# Substitutions in a minibinder against an ASCH domain

The surface this binder covers is largely helical, with aromatic side chains and exposed backbone at its centre and acidic residues along one edge. It belongs to an ASCH domain-containing protein from Marinifilaceae.

Target sequence: MSQIHFHSDFYEAIKNGNKIQTARVDEPAPQLGKGEAIFDDKPSIEIQITKVIHKRFEELTIEEIKKDGFDSKEELWSVLLGFYPDLKQTDHLMLIEFSTIKTD

Starting minibinder, 81 residues: GLPPELRGMSDEELVAYFAREFPARVRELRRASAAERRRAFRAFIREVNRAFGGSRRLLRKFFDSRGFRRALREFLAAASD

The two are predicted to dock like this:
């Protein structure tokens, strides 16, 4: 079972199914299937990891940007540079797609 | 090494410090050229990375925050003008 850490500001978006993707660099690929979204100060959310793909940042589509919870490619790029200051737009990202169970 | 004014801050204090600092720098750069804004943003990223010792968890705590992303959207909009 894979555990994925997220900022607590993404808790509601993940819980509601509005954020269904995250981009990572230089991390091992998680196993598909059952996993957990983990936060510093929120309850964990059970997720289903449904897809893991690798592609260059420059190849990301607007749909993939929105799945990640960002408004624009430039916004996501700038956040990624914060985590990975040496990142180039031709570098590969791991895109992890997941789903959560909604009760409503 | 950390700048003297940041030494002794907890992780939470450092995050709060940069959360105040970035919007102020965005305001200061409103009339700067695109090249100056890029240089300033990259310098800011280096400063934050240095303060957090490259910690992915702390960098995520800051750069994924709602406050940072709101100020970032202002920064990106000004660069368009």
């Amino acid at each position: 079972m894979s555990q994925i850490h997220f900022h607590s500001d993404f808790y509601e978006a993940i819980k509601n199914g509005n954020k269904i993707q995250t981009a990572r660099v230089d991390e091992p690929a998680p196993q598909l299937g059952k996993g957990e979204a983990i936060f510093d100060d929120k309850p964990s959310i059970e997720i289903q990891i449904t897809k893991v793909i690798h592609k260059r940042f420059e190849e990301l589509t607007i749909e993939e940007i929105k799945k990640d919870g960002f408004d624009s490619k430039e916004e996501l790029w700038s956040v990624l540079l914060g985590f990975y200051p040496d990142l180039k737009q031709t570098d590969h990202l791991m895109l992890i797609e997941f789903s959560t169970i909604k009760t409503d | 090494g950390l700048p003297p004014e940041l030494r002794g801050m907890s992780d939470e204090e450092l995050v709060a410090y940069f959360a105040r600092e970035f919007p102020a720098r965005v305001r200061e750069l409103r009339r700067a050229s695109a090249a100056e804004r890029r240089r300033a943003f990259r310098a800011f990223i280096r400063e934050v990375n240095r303060a957090f010792g490259g910690s992915r968890r702390l960098l995520r705590k800051f750069f994924d925050s709602r406050g940072f992303r709101r100020a970032l959207r202002e920064f990106l909009a000004a660069a368009s003008d």

The binder's second helix lies across target S78, L81, G82 and P85. Its third helix covers target H7, F10 and F83, and its fourth reaches the acidic target residues D9, D71, E74 and E75. All structures and binding outcomes here are computed predictions, with no measurements behind them. Each variant is built on and compared with the incumbent, the best design so far.

## 1. R60→E and R69→K

With R60→E and R69→K, the variant is predicted to bind far more weakly. In the starting design, binder R60 rests against target F83, close to the like charge of target R24, while binder R69 lies against target F10 and F70. Glutamate might be expected to relieve the repulsion, but the variant has no reliable placement on the target, and the effects of the two substitutions cannot be separated.

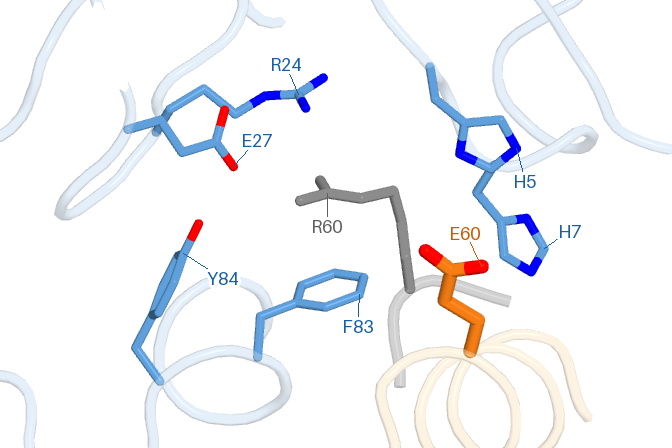
R60→E near target R24 and F83, with the old side chain gray, the new one orange and target residues blue. The close-ups each come from a single predicted structure, whose polar contacts are dashed; the text goes by what most predictions agree on, which may be fewer bonds.

## 2. L72→V

L72→V sharply reduces predicted binding. Binder L72, in helix 4, sits against target E75 and S78, whereas the valine variant yields no dependable complex. Valine is also hydrophobic but is shorter and less suited to a helix, so leucine's reach and shape probably matter.

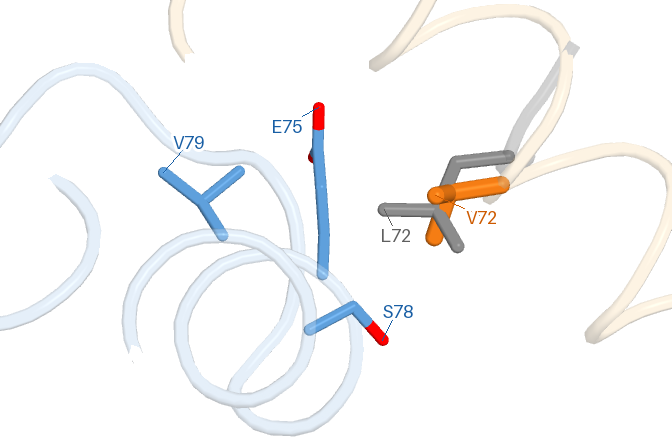
L72→V beside target E75, S78 and V79.

## 3. D64→E

The D64→E variant is predicted to bind more tightly and becomes the incumbent. Aspartate at this helix 3 position touches target H7, F10 and F83. Glutamate keeps those contacts and adds a hydrogen bond to the backbone of target H7, plausibly because its extra methylene carries the same charge farther. Binder R60 also gains contact with target H5 and H7, while binder F63 loses touch with target F83.

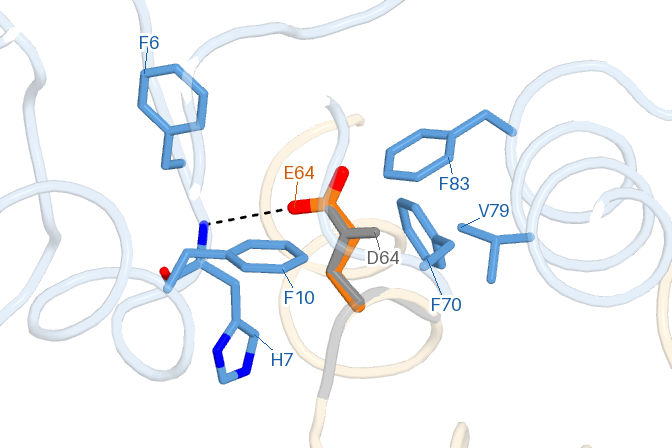
D64→E among target H7, F10 and F83.

## 4. I45→D

Predicted binding falls steeply with I45→D. Binder I45, in helix 2, nestles against target L81, G82 and P85, which aspartate only grazes. Binder R42 also loses target L81, and binder E64 loses its backbone hydrogen bond to target H7. A short, charged side chain seems unable to reproduce isoleucine's fit on this nonpolar patch.

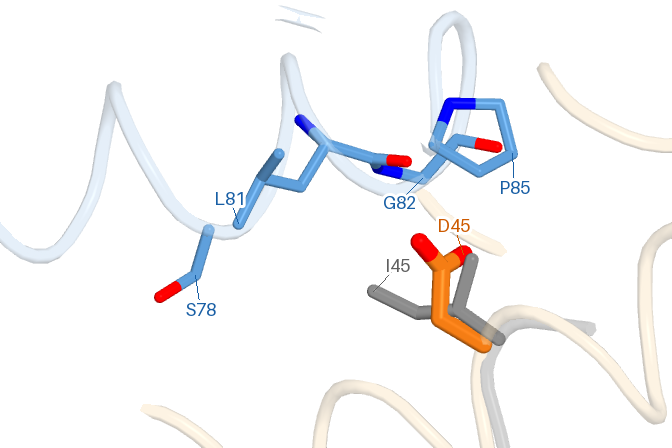
I45→D facing target L81, G82 and P85.

## 5. L72→R

L72→R gives a variant predicted to bind much more weakly. Leucine's contact with target E75 and S78 gives way to an uncertain binding arrangement, although arginine could in principle pair with the acids nearby. Taken with the valine result, this suggests that the site favors leucine's particular size and shape.

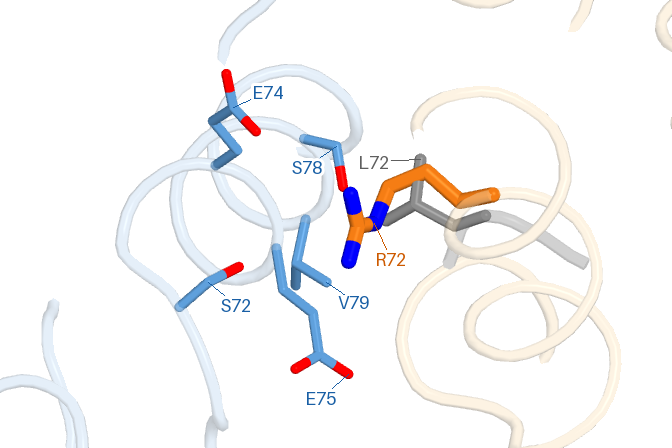
L72→R near target E74, E75 and S78.

## 6. A34→R and F41→Y

Together, A34→R and F41→Y improve predicted binding, and both pass into the incumbent. Both lie in binder helix 2, where position 34 makes no lasting target contact before or after. Binder Y41 rests on target S78 as phenylalanine does and adds a hydrogen bond to that residue's backbone. The new hydroxyl is a plausible explanation, though no variant isolates it. Elsewhere, binder F63 regains target F83 and binder I45 loses target P85.

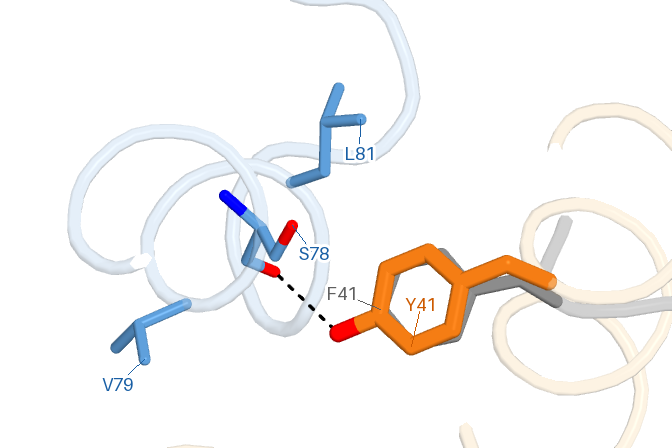
F41→Y alongside target S78, V79 and L81.

## 7. R69→Y

After R69→Y, predicted binding is greatly reduced. The incumbent's R69, in helix 4, lies against target F10, F70 and V79. Tyrosine looks chemically compatible with those neighbours, yet the variant cannot be placed with confidence. A long, flexible side chain may fit where a rigid ring does not.

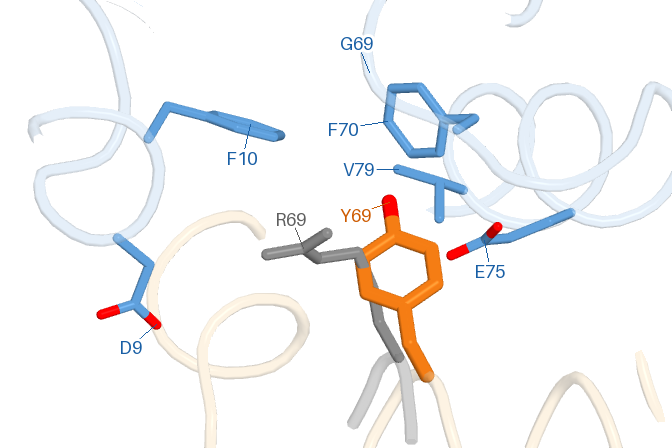
R69→Y near target F10, F70 and V79, with the variant overlaid on the earlier design's pose.

## 8. F63→Q and L76→K

The variant carrying F63→Q and L76→K is predicted to bind far more weakly. In the incumbent, F63 covers target G82 and F83, and L76 leans on target E74 and E75. No trustworthy complex emerges once both become polar. Lost hydrophobic contact is a reasonable inference, but either substitution could be responsible.

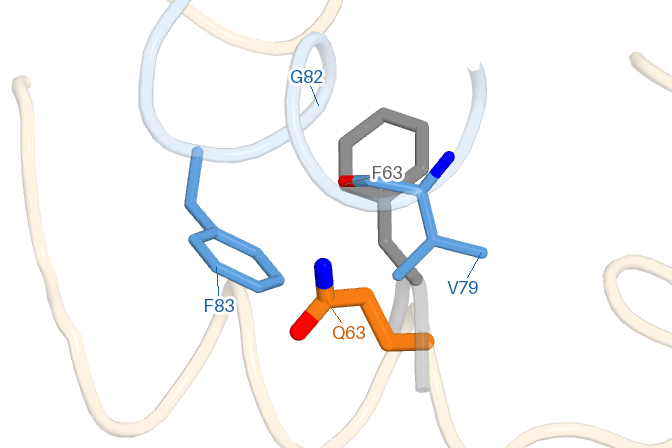
F63→Q by target V79, G82 and F83, with the variant superimposed on the earlier design's pose.

## 9. E64→Y and R73→M

Combining E64→Y with R73→M severely reduces predicted binding. Binder E64 fits against target H7, F10 and F83, while binder R73 forms salt bridges with target D71 and E75. The variant's placement is unresolved. Tyrosine may crowd the aromatic cluster and methionine cannot form salt bridges, so both are suspects.

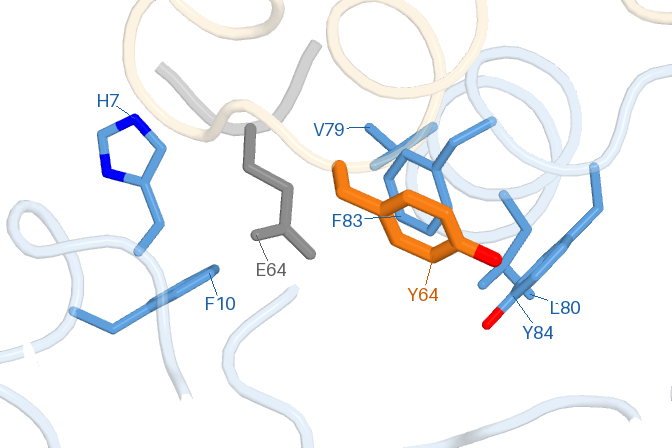
E64→Y among target H7, F10 and F83, with the variant set onto the earlier design's pose.

## 10. I45→H

With I45→H, the binder is predicted to bind much more weakly. Histidine trades isoleucine's contacts with target L81 and G82 for contact with target P85 and a hydrogen bond to the backbone of target F83. Binder Y41 meanwhile loses both its hydrogen bond and its contact with target S78. The new polar bond apparently cannot make up for a poorer seating of helix 2.

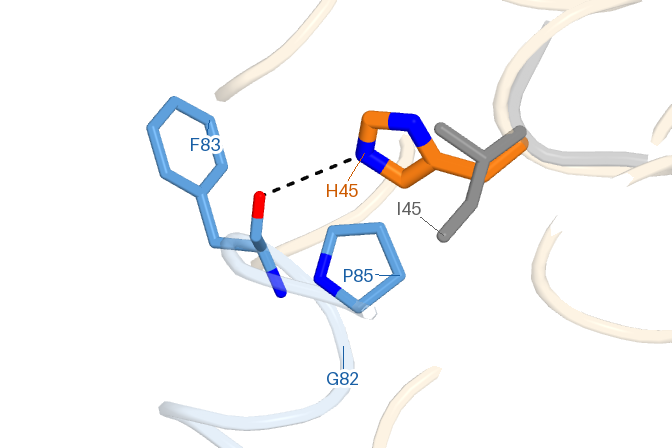
I45→H near target G82, F83 and P85, with the old binder overlaid on the new pose.

## 11. R42→M

R42→M leaves predicted binding essentially unchanged, so the incumbent keeps arginine. Binder R42, in helix 2, lies against target L81, whereas methionine only brushes target L81 and P85. Other shifts may offset one another: binder I45 gains target P85 and binder R60 gains target F6 and H7, while binder F63 loses target F83 and binder R69 loses target V79.

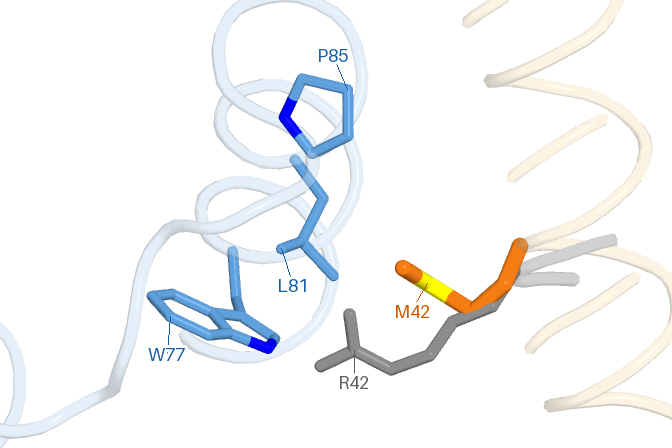
R42→M beside target W77, L81 and P85.

## 12. E64→F and R73→Y

E64→F with R73→Y brings a large drop in predicted binding. The incumbent's E64 meets target H7, F10 and F83, and its R73 pairs with target D71 and E75, but the variant finds no convincing position. As in variant 9, uncharged side chains replace both charged ones, leaving it unclear which position matters more.

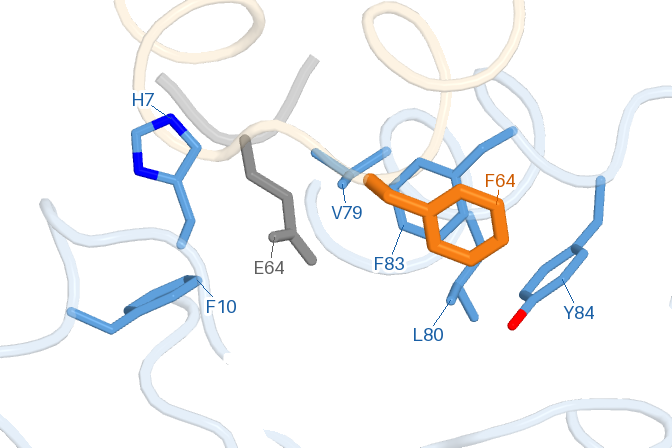
E64→F among target H7, F10 and F83, with the variant overlaid on the earlier design's pose.

## 13. I45→L

The I45→L variant is predicted to bind far more weakly. Leucine touches target L81 and G82 just as isoleucine does. Binder R69 loses target V79 and binder R73 loses close contact with target D71, while binder R56 gains a salt bridge to target E27. These contacts do not explain so large a drop. With aspartate and histidine also disfavored, isoleucine's branching near the backbone may be what suits the site.

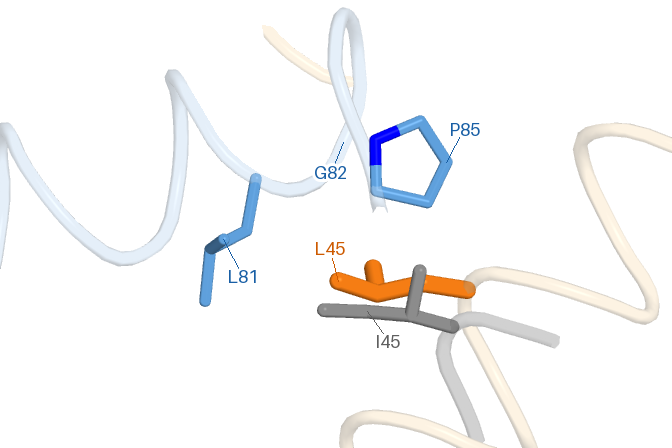
I45→L facing target L81, G82 and P85.

## 14. Y41→T and F63→T

Predicted binding is much reduced by Y41→T and F63→T together. Binder Y41 touches target S78 and hydrogen-bonds to its backbone, and binder F63 lies over target G82 and F83. The variant has no well-defined bound position. Threonine is probably too short to replace either ring, though each substitution's share is unknown.

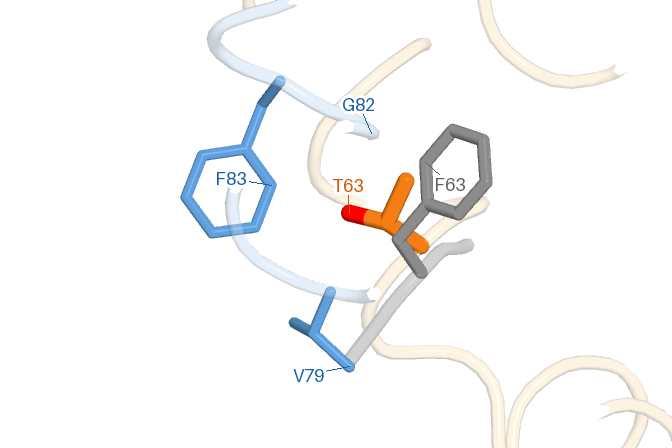
F63→T by target V79, G82 and F83, with the variant superimposed on the earlier design's pose.

## 15. A19→L and K61→Y

With A19→L and K61→Y, the variant is predicted to bind more tightly and takes over as the incumbent. Binder position 19, in helix 1, has no persistent target contact with either side chain. In helix 3, binder Y61 keeps the hydrogen bond from its own backbone to target H7 and now also rests against that histidine. The ring's added surface may account for the gain, although an indirect contribution from binder L19 remains possible.

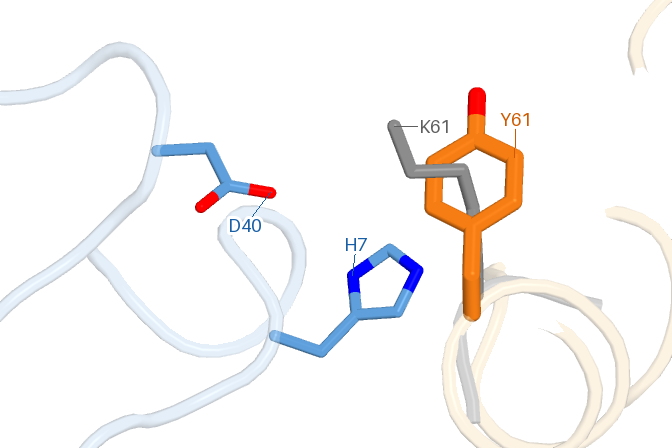
K61→Y near target H7 and D40.

## 16. R34→S and Y61→K

R34→S with Y61→K reduces predicted binding, and the incumbent stands. Binder position 34 again has no stable target contact. Binder K61 keeps the backbone hydrogen bond to target H7 and forms a salt bridge with target D40, but no longer rests against the histidine. Among other shifts, binder R60 exchanges a hydrogen bond to target Y84 for one to the backbone of target H5. The result fits a preference for tyrosine at binder position 61, without isolating it.

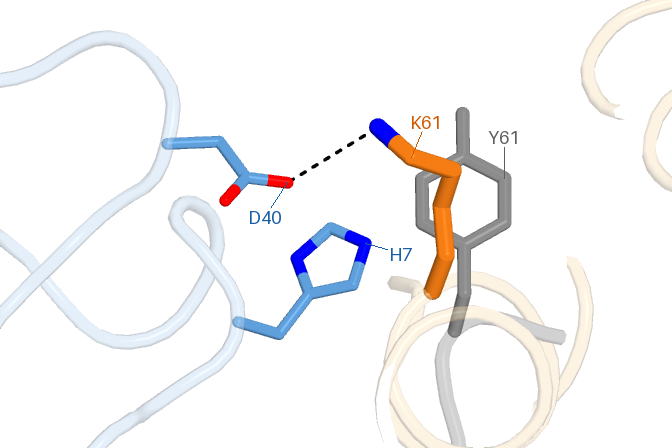
Y61→K near target H7 and D40.

## The final design

The best of the series is variant 15, which carries A19→L, A34→R, F41→Y, K61→Y and D64→E. It is predicted to bind far more tightly than the start, and its interface is modelled with confidence.

Final sequence: GLPPELRGMSDEELVAYFLREFPARVRELRRASRAERRRAYRAFIREVNRAFGGSRRLLRYFFESRGFRRALREFLAAASD

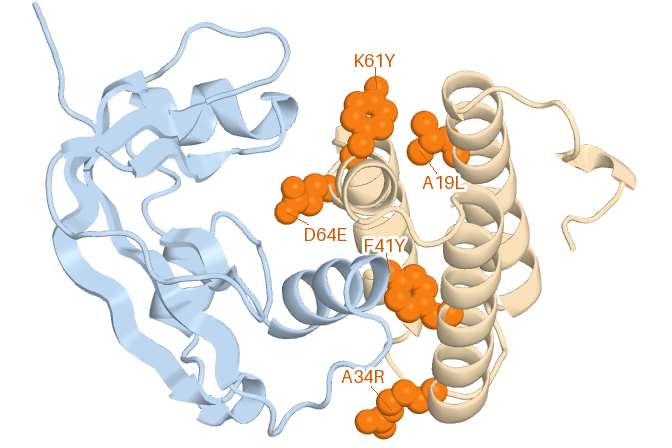
The whole final complex, with the target pale blue, the binder pale orange and side chains that differ from the start as orange spheres.

## What this target wants from a binder

Along the target helix from E74 to F83, the predictions favor closely fitted hydrophobic side chains, most clearly binder I45 and L72. Binder Y41, F63 and L76 also line this helix, though their support comes from paired substitutions. The target's exposed backbone accepts hydrogen bonds from binder Y41, N49 and R56.

Around target H7 and F10, the predictions favor glutamate over aspartate at binder position 64, arginine at 69 and, less certainly, tyrosine at 61. At the acidic edge, the preferred design pairs binder R66 with target D9 and binder R73 with target D71 and E75. Binder position 42 accepts arginine or methionine.

The predictions argue against charged replacements for binder I45 or L72, and against even the conservative I45→L and L72→V. They also disfavor tyrosine at binder position 69, and combinations that make position 63 polar or remove the charges at 64 and 73. In these models, a new hydrogen bond or salt bridge tends to help only when the existing fit is preserved.